# Nanobody variants against a bacterial cytotoxin

Target, a bacterial cytotoxin (possibly one domain of it): MIFQRAERFVEAYDALPTFIRKKVEKALLLFEQNPRHPSLHVEKIDFARNIWSARVDLNHRFTFQWISGGIHLRNVGTHQAAYRKP

Starting nanobody, numbered sequentially along the chain: ELQLVESGGGLVQAGGSLTVSCAASGRTISTYQMGWSRQAPGKERELVAVILPDGFAFHADTVKGRFTISRDNAKNTLYLQMNSLKPEDTAMYYCAAIREDGGTWGYWGQGTQVTVSG

Predicted complex (target, then binder):
């Protein structure tokens, strides 16, 4: 599966505490192996723009769009921050 | 065509360190999404780590904090630094790259054996 990253995703990821960045890495590896893994709680959050989210932990998510052969990562952060700017 | 050849495997004592390498030829790896997988006898192959073209990497929980994937574009080589090795890390280690059309691990090396003795 191809992962692409928006500049905003890179900036948001780099601003996260180290322990949250490690959880993002775990979530992305789980997504690579099985996007339907129950712990990811994948959901569509913007139907018009076809934007989805997946769970990092109780309070953090990442947002993405499906692309040919993979995903385009858009943002990562707290649930509120990620959903405000998906 | 992209060709991948692993090396650097061997026998190491538990708690030791080892670096395995994946030399690429035929094409440059700088634009490829690359990864390391491993397969122990009688077990399914498992993904160990992935590195994106821009250097972003992620690691399986079983190796996090102990193993580090890296890439040297000038040497056209992928690495896996393995520290604090355990007997359960014993496996054949394979490097891989995503096909140009995306979606699949289409290029594989022959593997290099890592054996960790207690």
């Amino acid at each position: 599966m191809i992962f692409q990253r928006a500049e905003r995703f890179v900036e948001a990821y780099d601003a996260l505490p180290t322990f949250i960045r490690k959880k993002v890495e775990k979530a992305l590896l789980l997504f690579e192996q099985n996007p339907r893994h129950p712990s990811l709680h994948v959901e569509k959050i913007d139907f018009a723009r076809n934007i989805w989210s997946a769970r990092v932990d109780l309070n953090h998510r990442f947002t993405f769009q499906w692309i040919s052969g993979g995903i385009h990562l858009r943002n990562v952060g707290t649930h509120q921050a990620a959903y405000r700017k998906p | 065509e992209l060709q991948l050849v692993e090396s650097g495997g061997g026998l190491v004592q538990a708690g030791g360190s080892l670096t395995v390498s994946c030399a690429a030829s035929g094409r440059t790896i700088s634009t490829y999404q690359m990864g390391w997988s491993r397969q122990a006898p009688g077990k399914e192959r498992e993904l160990v780590a992935v590195i994106l073209p821009d250097g972003f990497a992620f690691h399986a929980d079983t190796v996090k904090g102990r193993f580090t994937i890296s890439r040297d574009n000038a040497k056209n080589t992928l690495y896996l630094q393995m520290n604090s090795l355990k007997p359960e890390d014993t496996a054949m280690y394979y490097c891989a790259a995503i096909r140009e059309d995306g979606g699949t691990w289409g290029y594989w090396g022959q593997g290099t054996q890592v054996t960790v003795s207690g």

All structures and outcomes here are computed predictions, and none has been checked by experiment.

## CDR1 and CDR2 around target Phe3 and Arg5

Phe56Ile, in the binder's CDR2, is strongly disfavored by the calculation. In the starting design, the Phe56 ring rests against target Arg5, Tyr13 and Leu28, whereas the mutant cannot be placed reliably on the target. Isoleucine is also hydrophobic, but its shorter, branched side chain probably cannot cover the same surface.

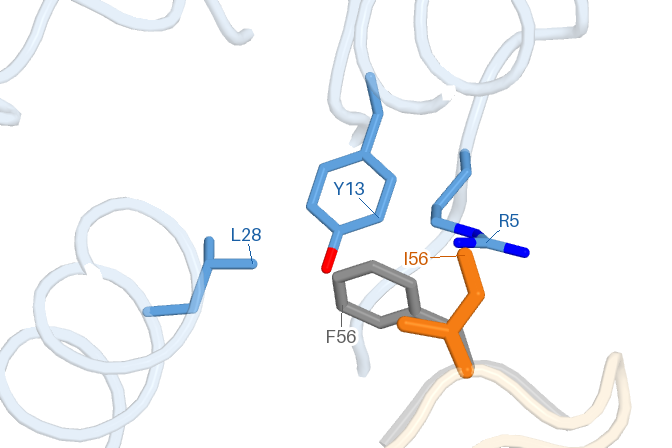
Phe56Ile laid onto the parent's pose, with the old side chain in gray, the new one in orange, and target Arg5, Tyr13 and Leu28 in blue. The close-ups each come from a single predicted structure, whose polar contacts are dashed; the text follows the consensus of the predictions, so the two can differ.

Leu52Asp, also in CDR2, is predicted to destabilize the complex severely. Binder Leu52 lies against target Phe3 and Arg5, and with aspartate no dependable binding mode emerges. An acid might seem a good partner for the arginine, but the cost of trading a nonpolar contact with Phe3 for a partly buried charge is likely greater.

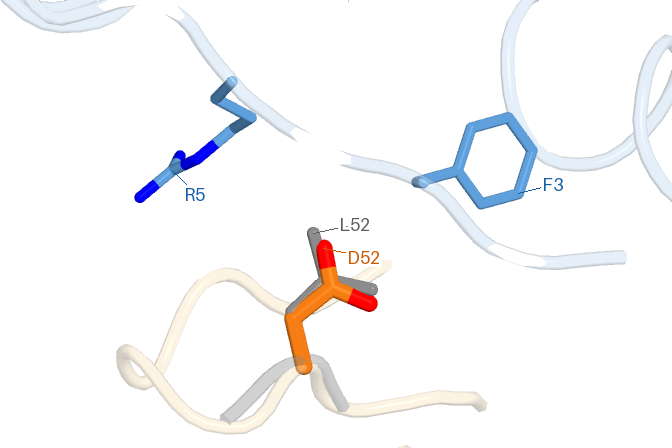
Leu52Asp laid onto the parent's pose, beside target Phe3 and Arg5.

With Gln33Ala in CDR1, predicted binding is greatly reduced. The binder's glutamine hydrogen-bonds to the backbone of target Met1 and Phe3. Alanine has neither the reach nor the amide for these bonds, which may be why the mutant's position on the target is uncertain. The starting design remains the parent sequence.

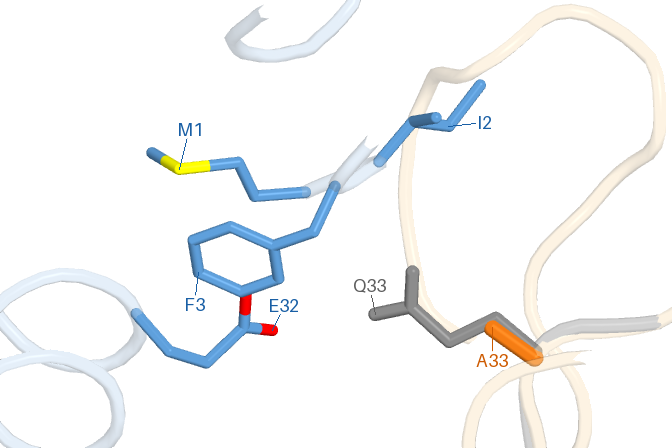
Gln33Ala superimposed on the parent's pose, with target Met1, Ile2, Phe3 and Glu32.

## The CDR3 loop and CDR2 positions 54 and 56

Gly103Val, in CDR3, is favored by the calculation, and this mutant becomes the parent sequence. The glycine only grazes target Gly69, while the valine lightly brushes both Gly69 and Met1. Elsewhere, binder His59 gains hydrogen bonds to target Glu25 through its backbone and side chain. Since the valine's own contacts are so faint, the benefit may come from a small shift in how the nanobody sits.

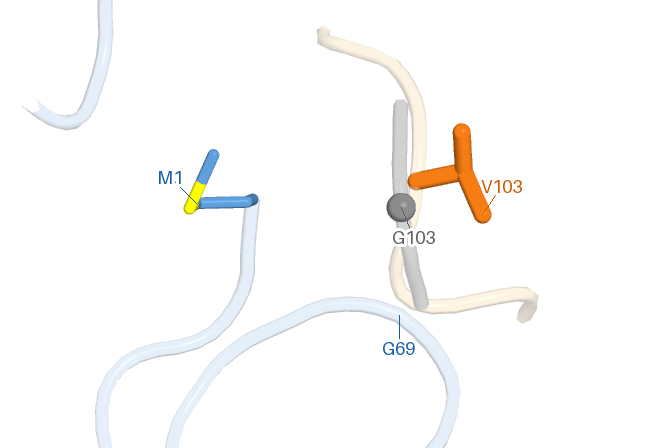
Gly103Val with target Met1 and Gly69.

The nearby CDR3 mutation Asp101Gly is far inferior by the score. Binder Asp101 has no persistent contact with the target, yet the mutant has no well-defined placement. The contacts do not explain this, though an additional glycine could make the loop too flexible.

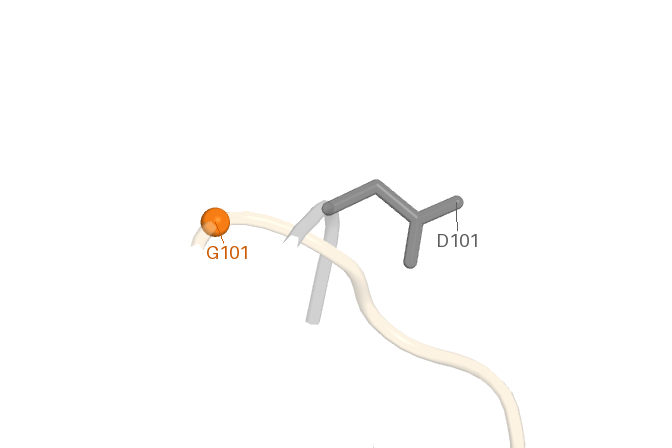
Asp101Gly laid onto the parent's pose, with no target residue near enough to be drawn.

In CDR2, Asp54Gly sharply reduces predicted binding. The parent's Asp54 forms a salt bridge with target Arg5, and the glycine mutant yields no trustworthy model of the complex. The mutation removes that pairing, offers nothing in its place and may also loosen the loop.

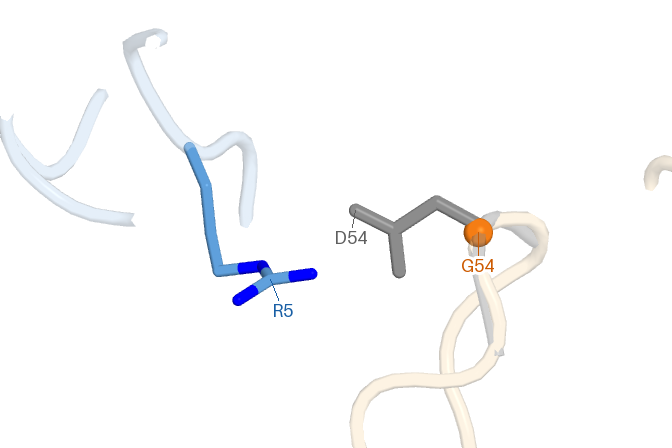
Asp54Gly on the parent's pose, next to target Arg5.

The calculation heavily disfavors Phe56Met. The binder gives up the ring that meets target Arg5, Tyr13 and Leu28, and its docking becomes unreliable. Methionine is longer and more adaptable than isoleucine but is no substitute either, suggesting that this site needs a broad, rigid aromatic surface as well as hydrophobicity.

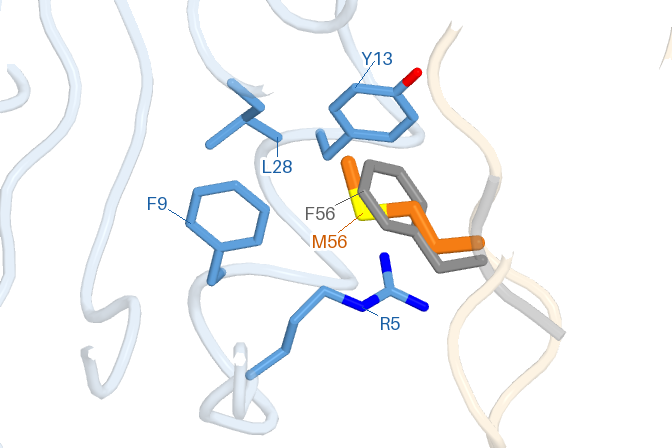
Phe56Met among target Arg5, Phe9, Tyr13 and Leu28.

Gly102Arg, in CDR3, is predicted to destabilize the complex greatly. Binder Gly102 makes only glancing contact with target Met1, Ile2 and Gly69, and the arginine mutant has no clear bound arrangement. There may be too little room for a long, charged side chain, or the loop may need a backbone shape that glycine adopts more easily.

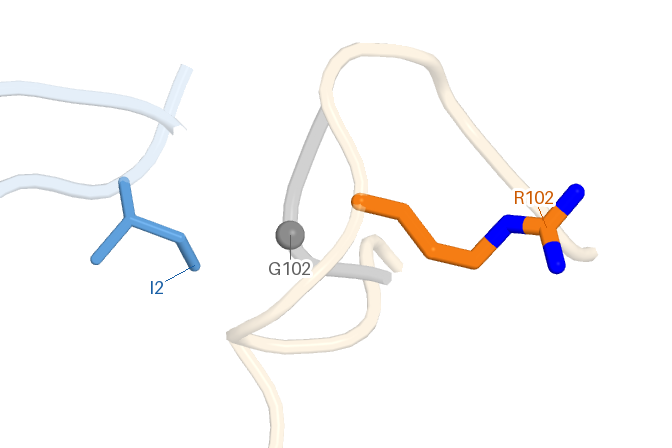
Gly102Arg superimposed on the parent's pose, near target Ile2.

Predicted binding is much reduced by Asp54Ser. The salt bridge to target Arg5 is again removed, and the binder's placement is again uncertain. Serine restricts the backbone more than glycine does, so loop flexibility alone is unlikely to explain both results. A small neutral residue seems unable to make up for the lost interaction.

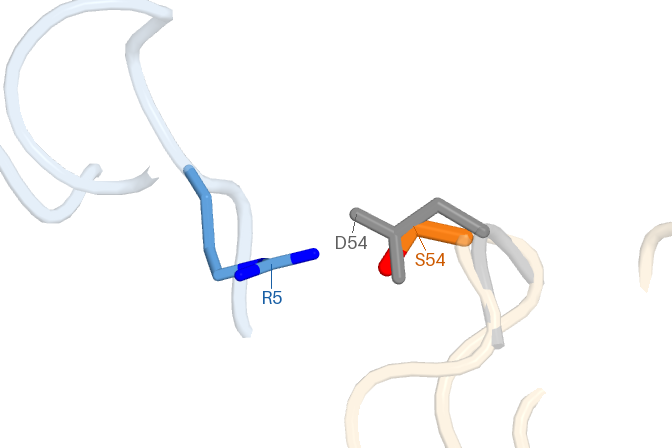
Asp54Ser laid onto the parent's pose, with target Arg5.

Asp54Tyr is superior by the score and joins Val103 in the parent sequence. The salt bridge gives way to a faint contact between the tyrosine and target Arg5. Meanwhile, binder Phe56 leaves Arg5 and settles against target Phe9.

A negative charge at binder position 54 is therefore not required. One reading that fits glycine, serine and tyrosine is that the salt bridge can be given up if something compensates. The bulky ring may do so by encouraging a different fit of the neighboring aromatic residues.

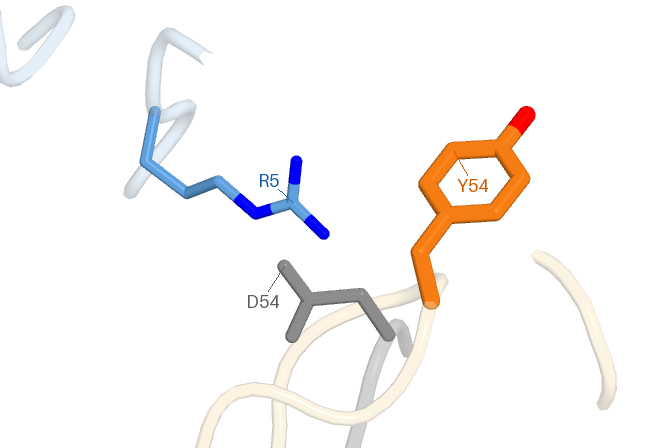
Asp54Tyr beside target Arg5.

## The target's N-terminus and the helix around Glu25

Gln33Leu, in CDR1, is strongly disfavored by the calculation. Leucine is close to glutamine in size, but its side chain cannot hydrogen-bond to the backbone of target Met1 and Phe3, and no reliable complex is found. Together with the alanine mutant, this points to the amide as the important feature of binder Gln33.

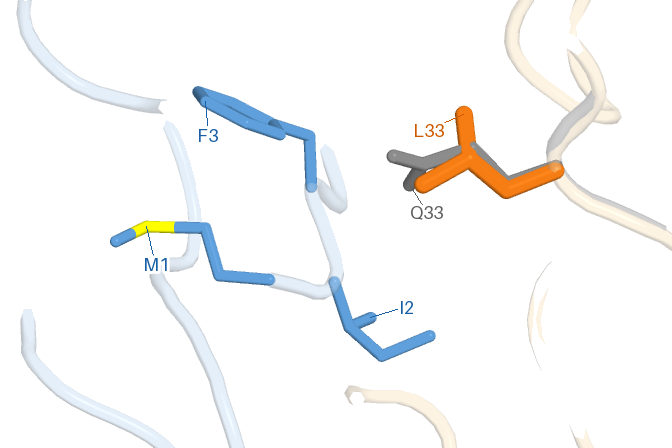
Gln33Leu on the parent's pose, with target Met1, Ile2 and Phe3.

The CDR2 mutation Phe58Thr brings a large reduction in predicted binding. Binder Phe58 spans target Phe3, on a strand, and Glu25, Leu28 and Leu29, on a helix. With threonine the binding mode is unresolved, probably because this small, partly polar side chain cannot bridge the two elements.

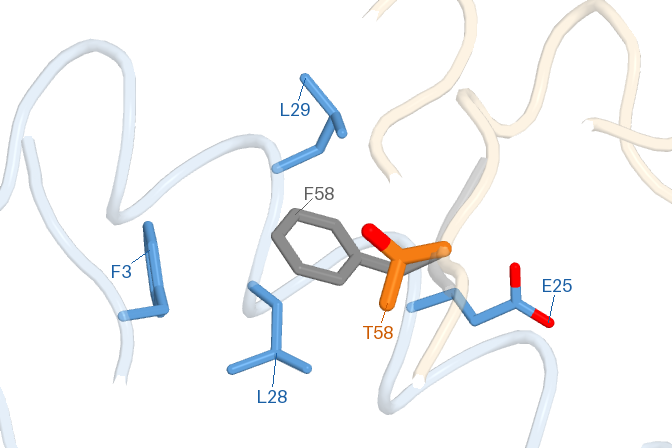
Phe58Thr laid onto the parent's pose, among target Phe3, Glu25, Leu28 and Leu29.

Val103Gly, which restores the original CDR3 residue, is predicted to stabilize the complex and is carried forward with Tyr54. In the parent sequence, Val103 makes a backbone-to-backbone hydrogen bond with target Met1 and leans on target Gly69. Glycine keeps the hydrogen bond and loses the packing, so the contacts do not account for the gain. Valine is favored alongside Asp54 and glycine alongside Tyr54, showing that a preference in one loop can depend on another loop.

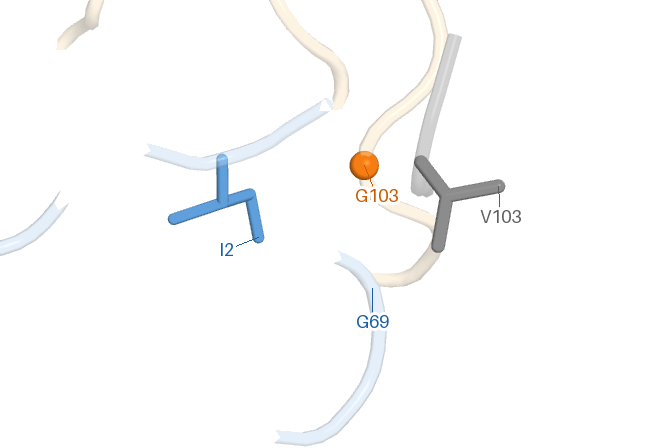
Val103Gly with target Ile2 and Gly69.

Against this new parent sequence, Phe58Lys is far inferior by the score. The ring's contacts with target Phe3, Glu25, Leu28 and Leu29 give way to an uncertain placement. Lysine could in principle pair with Glu25, but it would bring a charge and a narrow chain into a largely nonpolar patch, which likely outweighs any such pairing.

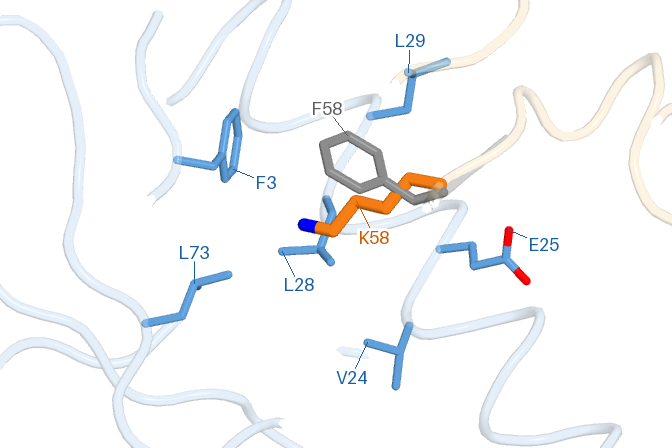
Phe58Lys superimposed on the parent's pose, with target Phe3, Val24, Glu25, Leu28, Leu29 and Leu73.

Ala57Tyr leaves predicted binding essentially unchanged, and the parent sequence keeps alanine. Either residue only skims target Glu25. Although this CDR2 position lies between two sensitive phenylalanines, its side chain probably points away from the surface they cover, so extra bulk makes little difference.

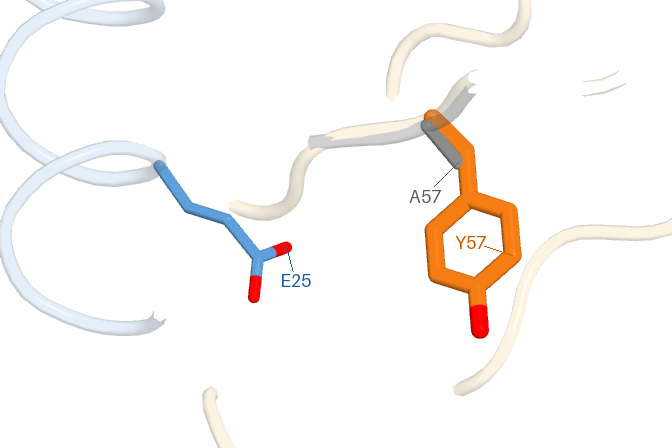
Ala57Tyr near target Glu25.

Phe58Arg is predicted to destabilize the complex severely and is not kept. The aromatic contact with target Phe3 and the helix is removed, and the mutant cannot be positioned with confidence. Arginine has both length and a flat end group, but as with threonine and lysine, its polarity appears to suit this patch poorly.

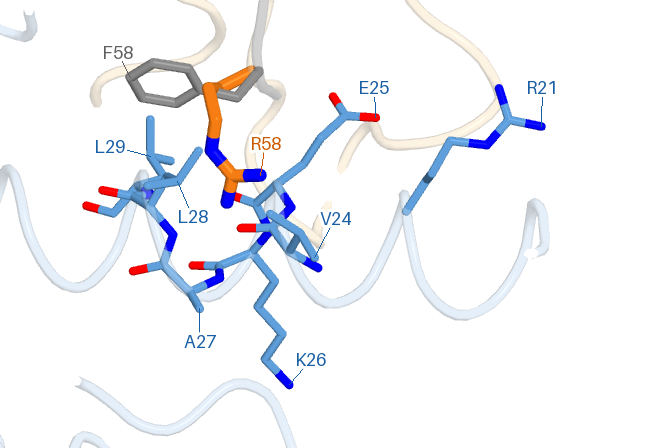
Phe58Arg laid onto the parent's pose, with target residues including Val24, Glu25, Leu28 and Leu29.

## The whole interface

The best design overall is: ELQLVESGGGLVQAGGSLTVSCAASGRTISTYQMGWSRQAPGKERELVAVILPYGFAFHADTVKGRFTISRDNAKNTLYLQMNSLKPEDTAMYYCAAIREDGGTWGYWGQGTQVTVSG

It differs from the start only by Asp54Tyr, since position 103 returns to glycine. It is far superior to the start by the score, and its interface is predicted with moderate confidence.

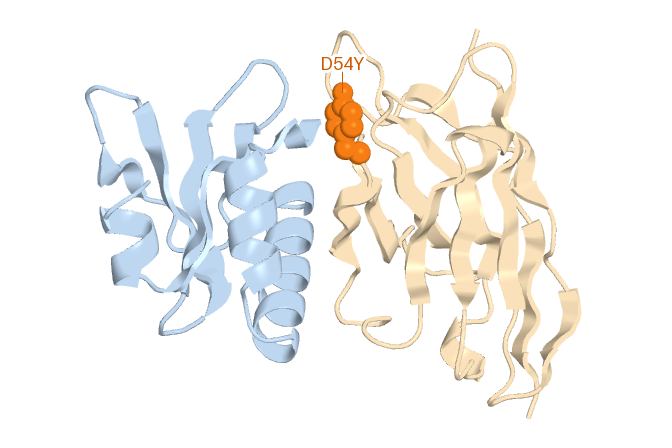
The whole final complex, with the target in pale blue, the binder in pale orange and the side chain introduced by Asp54Tyr as orange spheres.

The predictions favor a binder with a hydrophobic CDR2 surface. Binder Phe58 covers target Phe3, Glu25, Leu28 and Leu29, binder Phe56 meets target Phe9, Tyr13 and Leu28, and binder Leu52 adds to the cover over target Phe3. Aromatic rings are preferred at 56 and 58, a nonpolar side chain at 52, and a glutamine at 33 to hydrogen-bond with the target's N-terminal backbone. Tyrosine is the best residue tried at 54, followed by aspartate. With Tyr54, glycine is preferred to valine at 103, where the backbone bonds to target Met1.

Several other modelled contacts surround this core, though no mutant tests them. Binder His59 hydrogen-bonds to target Glu25, and binder Trp105 to target Glu32. From the nanobody framework, Asp61 forms a salt bridge with target Lys26, and Leu47 rests on target Leu29 and Glu32.

In the binder, the predictions argue against charged or small polar residues in the hydrophobic core, aliphatic replacements for Phe56 or Gln33, and small neutral residues at 54. They also favor keeping Asp101 and Gly102, where the mutations tried are very costly even though these residues make little or no contact with the target.